# Reshaping a nanobody against a Streptomyces ester cyclase

The starting design is a 113-residue nanobody, modelled against a helical face of an ester cyclase from Streptomyces sp. 150FB. The target sequence may represent just one domain.

Target: MNDLNTGPTPDSAELRSFILEFNSAWNSHRFERAGEFYAEPFVHNGVRRDIASFHAQNINLIGAFPDWHWKIEHVVVEGDLACVLYTITGTHRGVYEGIEPTNRKFRTSELAHYRIAAGRIVESWYLYDNADLKRQLTRS

Starting nanobody: DVQLQASGGGSVQAGGSLRLSCVASQNIDRFFFMGWYRQVPGSQRERVALIASEGTEYAGSVEGRFTISRDNAKNSIYLQMNNLKPEDSAVYYCRALGRGLYWGQGTQVTVSS

Structure prediction before any mutation:
């Protein structure tokens, strides 16, 4: 008989709860709190990262979109992996990839997955439709 | 590390109520979630309820009868168990996830018909 109760791995409902708390931390824009969900170091889009460089990148994003928001649409869990489809939204208030603020709102998608080990994210991957985002900022 | 102390078990007749408590040795607002599990001898532990800042989840067999709650000031979670049935008899365990995964010691609940 397998002893499913003794492993350190969270079950699927626990991983879903982890993802909801993680999403809440990111949407608060308190990046020190969001960083607590990650191992140090971690792998992000195939590259080893530390928390400090990750925070700096995210501060720049919030500078361009102070109301940036990740809305969870779907969460799929298999083993130690959680895959999430987000709707992302924001209002263009700062320079973004050379585009001066337009005050336009955008709405598009982000797909991400996270591998969780020992209660922390050890690996993350994400893609969002940046071409669609930029088109929404610059359309006439 | 983190210590979780579960208490409040006991014996009751069917239809009765009990309230379980779990006190953590650290601030529980640092946990991503906490919860209650239960185990009957010879079976796997089963999830009863989870609580986090974003909401709660219940096993279908206890929904409407059990209520999980949290008091951050007391570093505690609770499980209010109403309309208890003999099949609720089990050892109940507190669980937490933060920078690690933690179990408390069990507390026995016995419901007689």
């Amino acid at each position: 008989m397998n002893d499913l109760n003794t492993g350190p791995t969270p079950d699927s409902a626990e991983l879903r709860s982890f993802i909801l708390e993680f999403n809440s931390a990111w949407n608060s824009h308190r990046f020190e709190r969001a960083g607590e969900f990650y191992a140090e170091p971690f792998v992000h889009n195939g590259v080893r990262r530390d928390i400090a460089s990750f925070h700096a990148q995210n501060i720049n994003l919030i500078g361009a979109f102070p109301d940036w928001h990740w809305k969870i649409e779907h969460v799929v869990v298999e083993g130690d992996l959680a895959c999430v489809l987000y709707t992302i939204t924001g209002t263009h208030r700062g320079v973004y990839e050379g585009i001066e603020p337009t005050n336009r709102k955008f709405r598009t998608s982000e797909l991400a997955h996270y591998r969780i080990a020992a209660g922390r994210i050890v690996e993350s991957w994400y893609l969002y439709d940046n071409a669609d985002l930029k088109r929404q900022l610059t359309r006439s | 590390d983190v210590q979780l102390q579960a208490s409040g078990g006991g014996s009751v007749q069917a239809g009765g109520s009990l309230r379980l408590s779990c006190v953590a040795s650290q601030n529980i607002d640092r946990f991503f979630f906490m919860g209650w599990y239960r185990q009957v001898p010879g079976s796997q532990r089963e999830r009863v309820a989870l609580i986090a800042s974003e909401g709660t989840e219940y096993a279908g067999s206890v929904e409407g009868r059990f209520t999980i709650s949290r008091d951050n000031a007391k570093n505690s979670i609770y499980l209010q168990m109403n309309n208890l049935k003999p099949e609720d008899s089990a050892v109940y365990y507190c669980r937490a996830l933060g920078r690690g995964l933690y179990w408390g010691q069990g507390t026995q609940v016995t419901v007689s018909s």

Numbering runs sequentially along each chain and follows no antibody scheme. Every structure here, like every gain or loss in binding, is a computational estimate with no measurement behind it.

In CDR1, the binder's F32 rests on target F18, E36 and F37, while CDR2 lies along target A13, E14, L20, E21 and S24. Framework R47 forms a salt bridge with target D11, and R95 in CDR3 forms one with target E14. Mutations always refer to the binder.

## Trial 1

L50 in CDR2 rests on target A13 and E14, and G100 in CDR3 grazes target A118. What follows from L50->M with G100->F?

The variant is expected to be a weaker binder than the start. It has no reliable modelled pose, so neither mutation can be singled out.

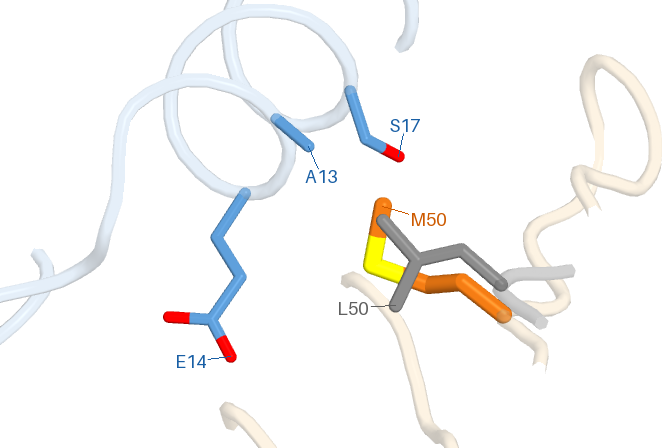
L50->M beside target A13, E14 and S17, with the old side chain gray, the new one orange and target residues blue. Each close-up shows one of several predicted models, with close polar atoms joined by dashes; some don't hold up in repeat predictions, and the text doesn't count them.

## Trial 2

In CDR1, R30 brushes target R33, and F32 lies against target F18, E36 and F37. How do R30->K and F32->L fare together?

Weaker binding is expected, and the placement is uncertain. Lysine keeps the positive charge, so losing the aromatic ring is the likelier cause, though the pair cannot establish that.

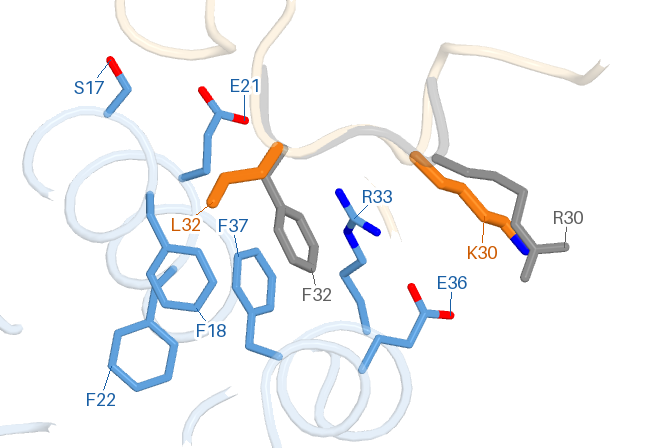
F32->L and R30->K overlaid on the earlier pose, near target F18, R33, E36 and F37.

## Trial 3

The binder's R30 only skims target R33, while A52 in CDR2 contacts target E21. What about R30->Y with A52->G?

This is expected to be a stronger binder, and both mutations carry forward. The new residues make little contact themselves. However, binder D29 and F31 gain backbone hydrogen bonds to target R33, F33 reaches target F18, and R99 no longer sits near the like-charged target R120. Removing a positive charge near R33, or bulk near E21, may let the loops settle closer.

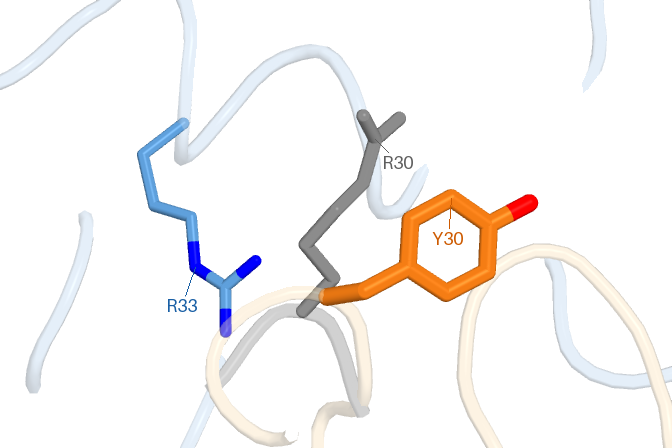
R30->Y next to target R33.

## Trial 4

The binder's F32 now touches target F18, R33, E36 and F37. Can F32->H fill that role?

The result is expected to be a much weaker binder, with no dependable pose. Histidine's smaller, more polar ring probably suits the target's phenylalanines poorly.

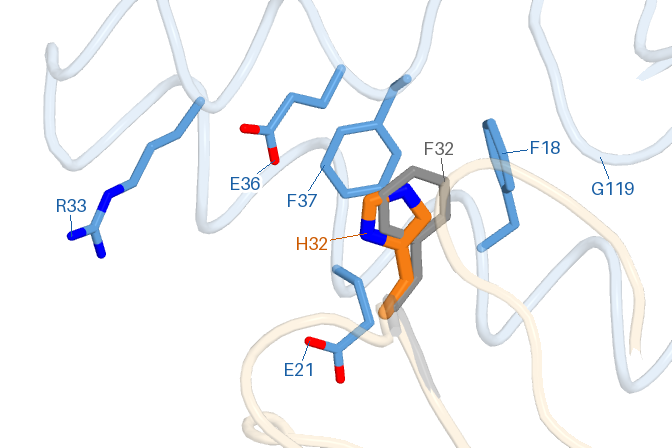
F32->H among target F18, R33, E36 and F37.

## Trial 5

E54 in CDR2 lies on target L20, E21 and S24, hydrogen bonding to S24 and, through the backbone, to E21. What does E54->V do?

It gives what is expected to be a stronger binder, now the best design so far. Valine keeps the L20 packing and the backbone bond but gives up the other contacts. A hydrophobic neighbour for L20, with no negative charge beside E21, plausibly outweighs that loss.

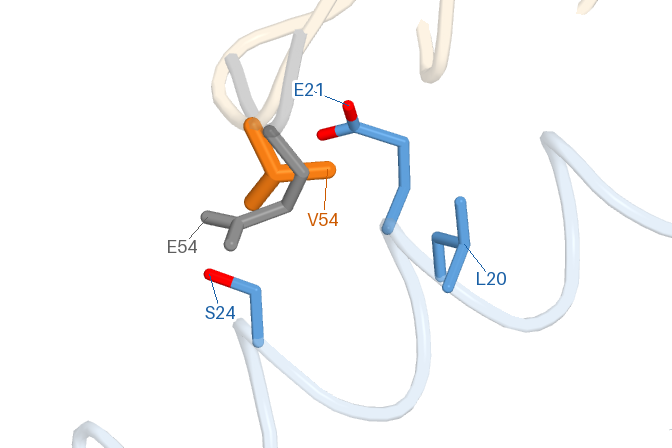
E54->V beside target L20, E21 and S24.

## Trial 6

With V54 in place, the binder's F32 still contacts target F18, R33, E36 and F37. How does F32->H behave here?

The variant is expected to be a weaker binder than the best design so far. Histidine retains F18, E36 and F37 but loses R33, and binder F31 loses its backbone bond to that arginine. Although V54 gains contact with target E21, CDR1 appears less well seated.

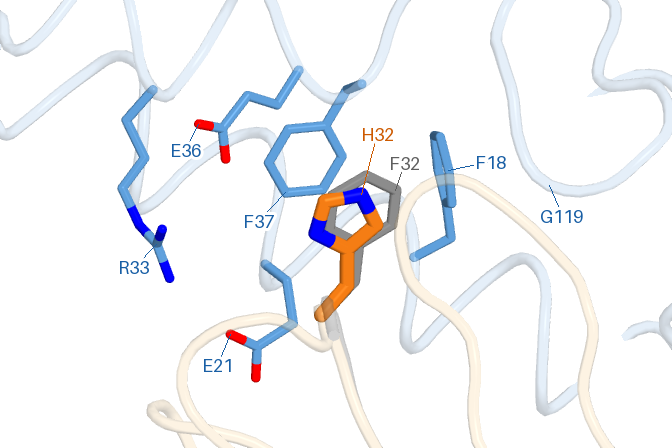
F32->H with target F18, R33, E36 and F37.

## Trial 7

What happens when F32->L alone replaces the ring lying on target F18, R33, E36 and F37?

Binding is expected to be far weaker, and no trustworthy pose emerges. Leucine is hydrophobic too, which suggests that phenylalanine's broad, flat shape matters.

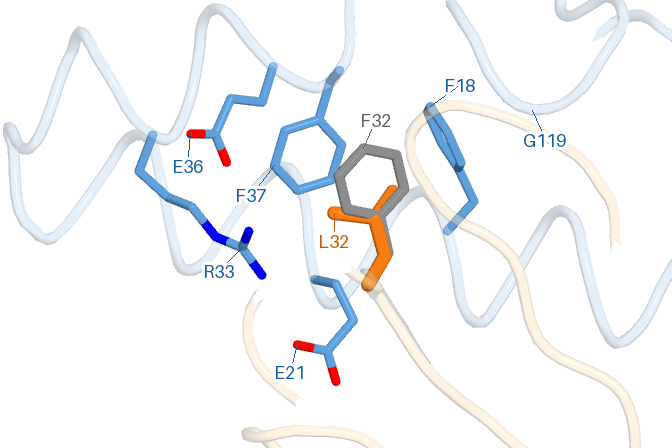
F32->L facing target F18, R33, E36 and F37.

## Trial 8

G52 in CDR2 makes only glancing contact with target E21. What is the effect of G52->Q?

A much weaker binder is expected, without a settled pose. Glutamine could in principle hydrogen bond to E21, but there may be no room for it between loop and helix.

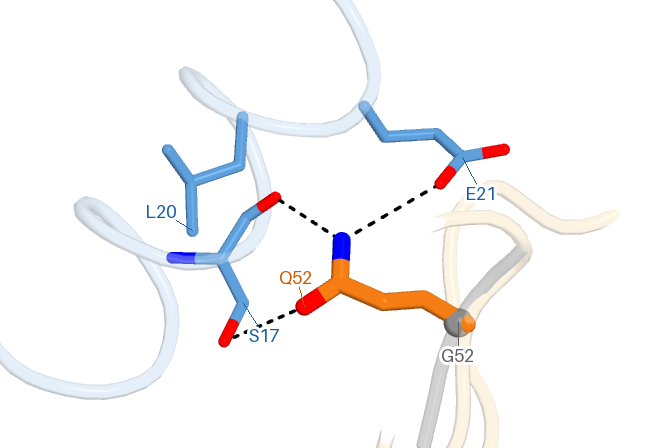
G52->Q near target S17, L20 and E21.

## Trial 9

G52 grazes target E21, and L101 in CDR3 rests on target A118. How does G52->W with L101->E compare?

This too is expected to be a far weaker binder, and its position is unresolved. Tryptophan may crowd the helix, while glutamate puts charge at a nonpolar contact. Either could be responsible.

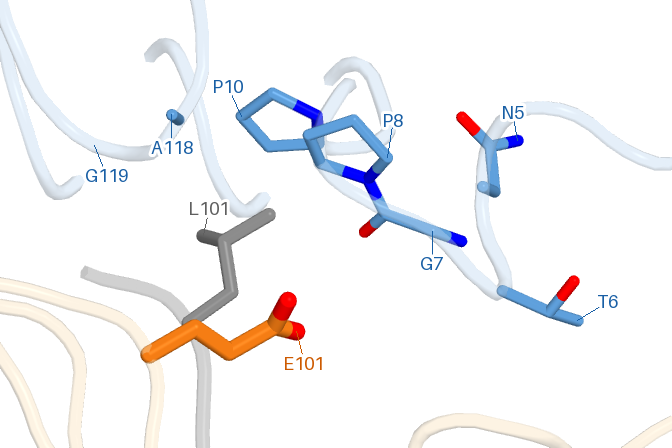
L101->E near target P8, P10, A118 and G119.

## Trial 10

In CDR2, G52 and G55 both lightly touch target E21. What comes of G52->L with G55->S?

The pair is expected to make a weaker binder. L52 packs against target S17, L20 and E21, and L101 reaches target P8, but S55 finds no lasting partner. V54 loses both target L20 and its backbone bond to E21, and L50 loses target E14. Leucine seems to make its contacts at its neighbours' expense.

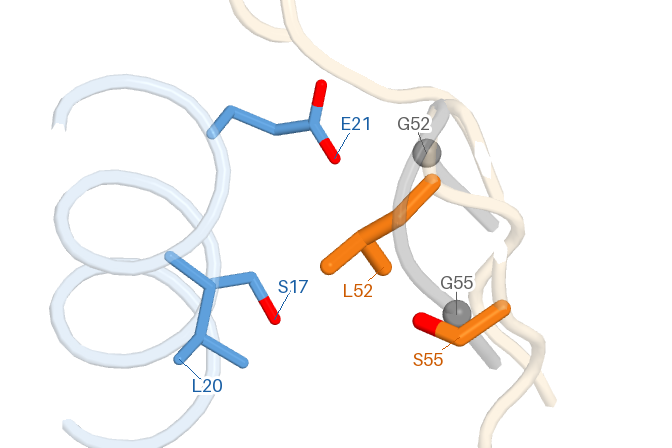
G52->L and G55->S beside target S17, L20 and E21.

## Trial 11

S53 in CDR2 hydrogen bonds to target E21 through both backbone and side chain, while E57 skims target A13 and S17. What do S53->Q and E57->D bring?

Together they are expected to give a stronger binder, and both are kept. Q53 retains only the backbone bond, and D57 stays peripheral. Meanwhile V54 gains packing on target E21 and S24, and G55 gains a backbone bond to E21. The loop seems to fit the helix better, though the credit cannot be divided.

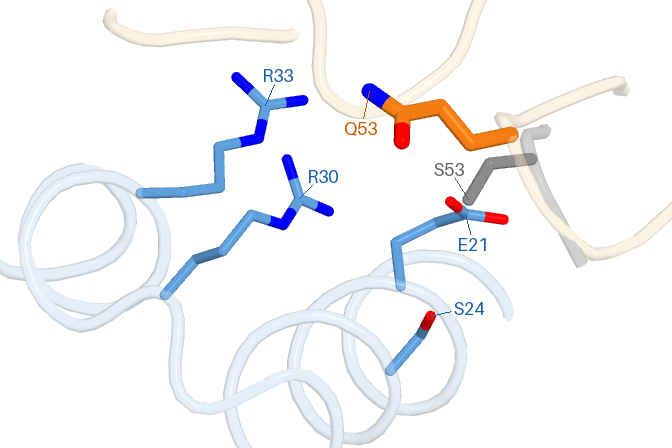
S53->Q near target E21, S24, R30 and R33.

## Trial 12

After those CDR2 mutations, F32 remains on target F18, R33, E36 and F37. What does F32->H yield now?

Again a weaker binder is expected. Histidine keeps F18, E36 and F37 and hydrogen bonds to R33. However, binder D29 loses its backbone bond to R33, V54 loses packing on target E21, and R99 loses target E36. The new bond apparently does not repay these losses.

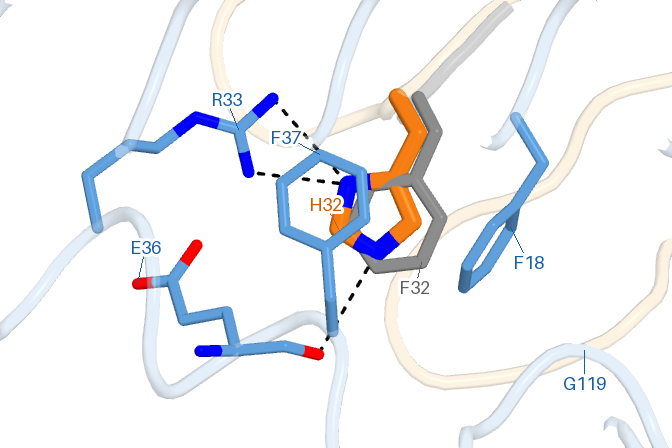
F32->H alongside target F18, R33, E36 and F37.

## Trial 13

L97 in CDR3 sits against target F18 and G119. How does the shorter side chain of L97->V fare?

The variant is expected to be a stronger binder and becomes the best design so far. Valine only brushes target E14 and G119, so the contacts do not explain the gain.

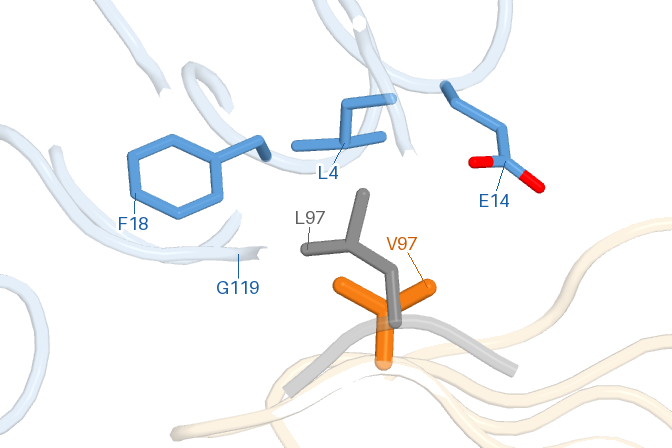
L97->V near target L4, E14, F18 and G119.

## Trial 14

The binder's F32 lies on target F18, R33, E36 and F37, and R95 forms a salt bridge with target E14. What results from F32->Y with R95->S?

This is expected to be a much weaker binder. The nanobody adopts a different pose, with Y32 on target C83, L111 and H113 and S95 lacking a stable contact. The added hydroxyl, the lost salt bridge or both may disfavor the original site.

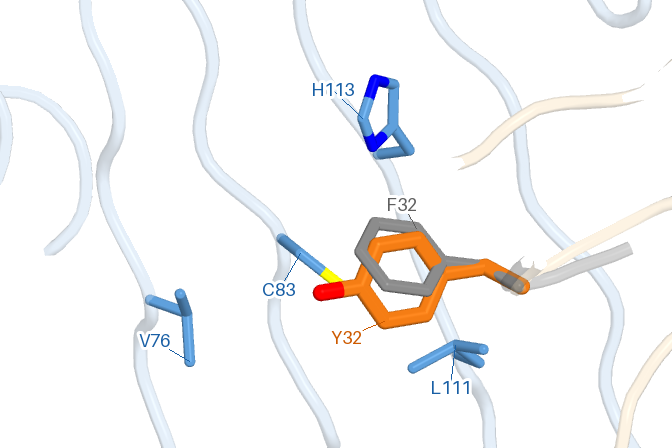
F32->Y with the two binders superimposed, near target V76, C83, L111 and H113.

## Trial 15

V54 packs on target L20, E21 and S24 and has a backbone bond to E21. What does restoring glutamate with V54->E do?

The reversal is expected to give a weaker binder. Glutamate keeps those contacts and regains the hydrogen bond to S24, but its charge sits close to E21, and binder G55 loses its backbone bond there. Like trial 5, this points to repulsion outweighing a hydrogen bond.

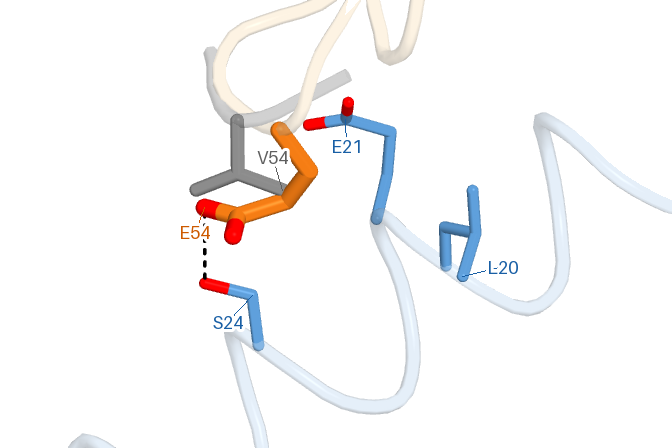
V54->E beside target L20, E21 and S24.

## Trial 16

G52 still just grazes target E21. What does G52->L do on its own?

Far weaker binding is expected. Leucine packs on target S17, L20 and E21, and binder Y37, Q53 and W103 also gain contacts. Yet V54 loses target S24, and G55 loses its backbone bond to E21. The side chain probably wedges the loop out of its preferred fit.

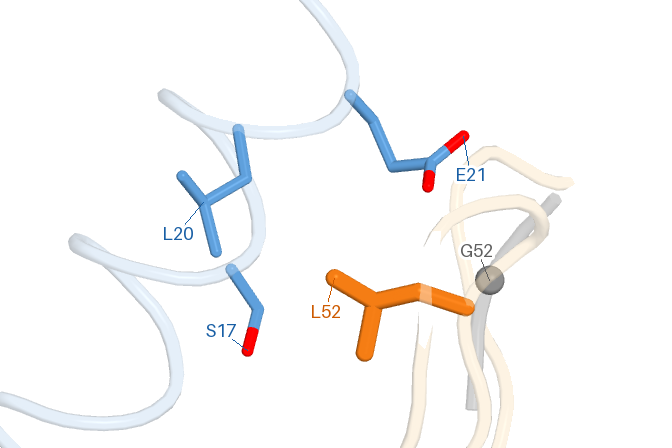
G52->L against target S17, L20 and E21.

## Trial 17

D29 in CDR1 has a backbone bond to target R33, and G52 lightly touches target E21. How do D29->E and G52->W compare?

The variant is expected to be a much weaker binder, with no convincing pose. Earlier substitutions of G52 make tryptophan the likelier cause, although D29->E is never tested alone.

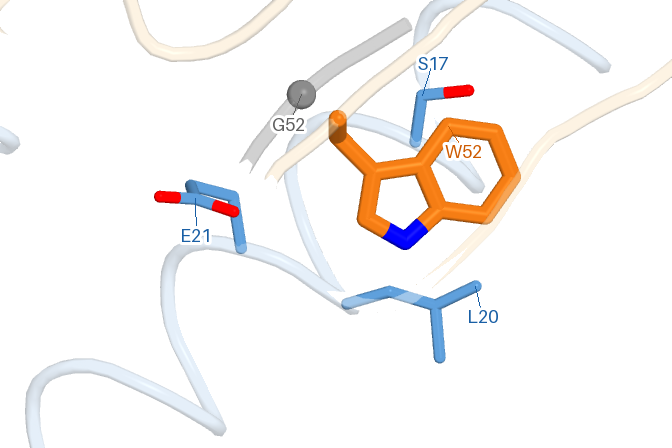
G52->W near target S17, L20 and E21.

## What the target favors

The overall best is the design from trial 13, carrying R30->Y, A52->G, S53->Q, E54->V, E57->D and L97->V. It is expected to be a far stronger binder than the start, and its interface is confidently predicted.

Final nanobody: DVQLQASGGGSVQAGGSLRLSCVASQNIDYFFFMGWYRQVPGSQRERVALIGQVGTDYAGSVEGRFTISRDNAKNSIYLQMNNLKPEDSAVYYCRAVGRGLYWGQGTQVTVSS

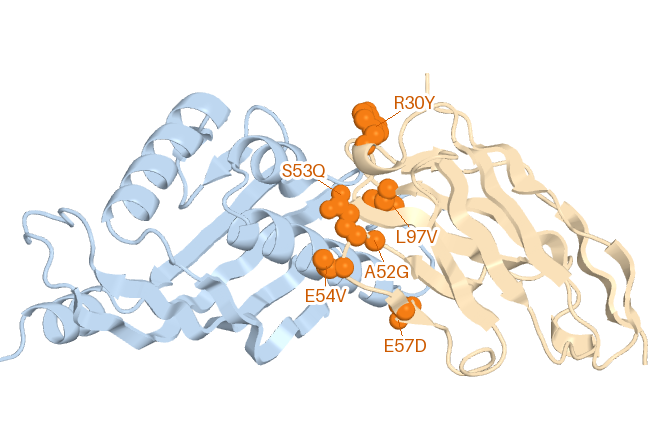
The final complex, with the target pale blue, the binder pale orange and side chains that differ from the start as orange spheres.

The predictions favor phenylalanine at binder position 32, against target F18, R33, E36 and F37, with the backbones of D29 and F31 bonding to R33. In CDR2, they favor glycine at 52, a hydrophobic valine at 54 beside target L20, and backbone bonds from positions 53 to 55 to target E21. At 97, valine is preferred to leucine.

Binder R47, R95 and R99 pair with target D11, E14 and E36, respectively, while F33 and L50 pack along the helix bearing E14. No trial isolates these contributions.

The predictions disfavor histidine or leucine at 32, bulky side chains at 52, and negative charge at 54. Extra contacts tend not to help when they cost the backbone bonds to target E21 and R33.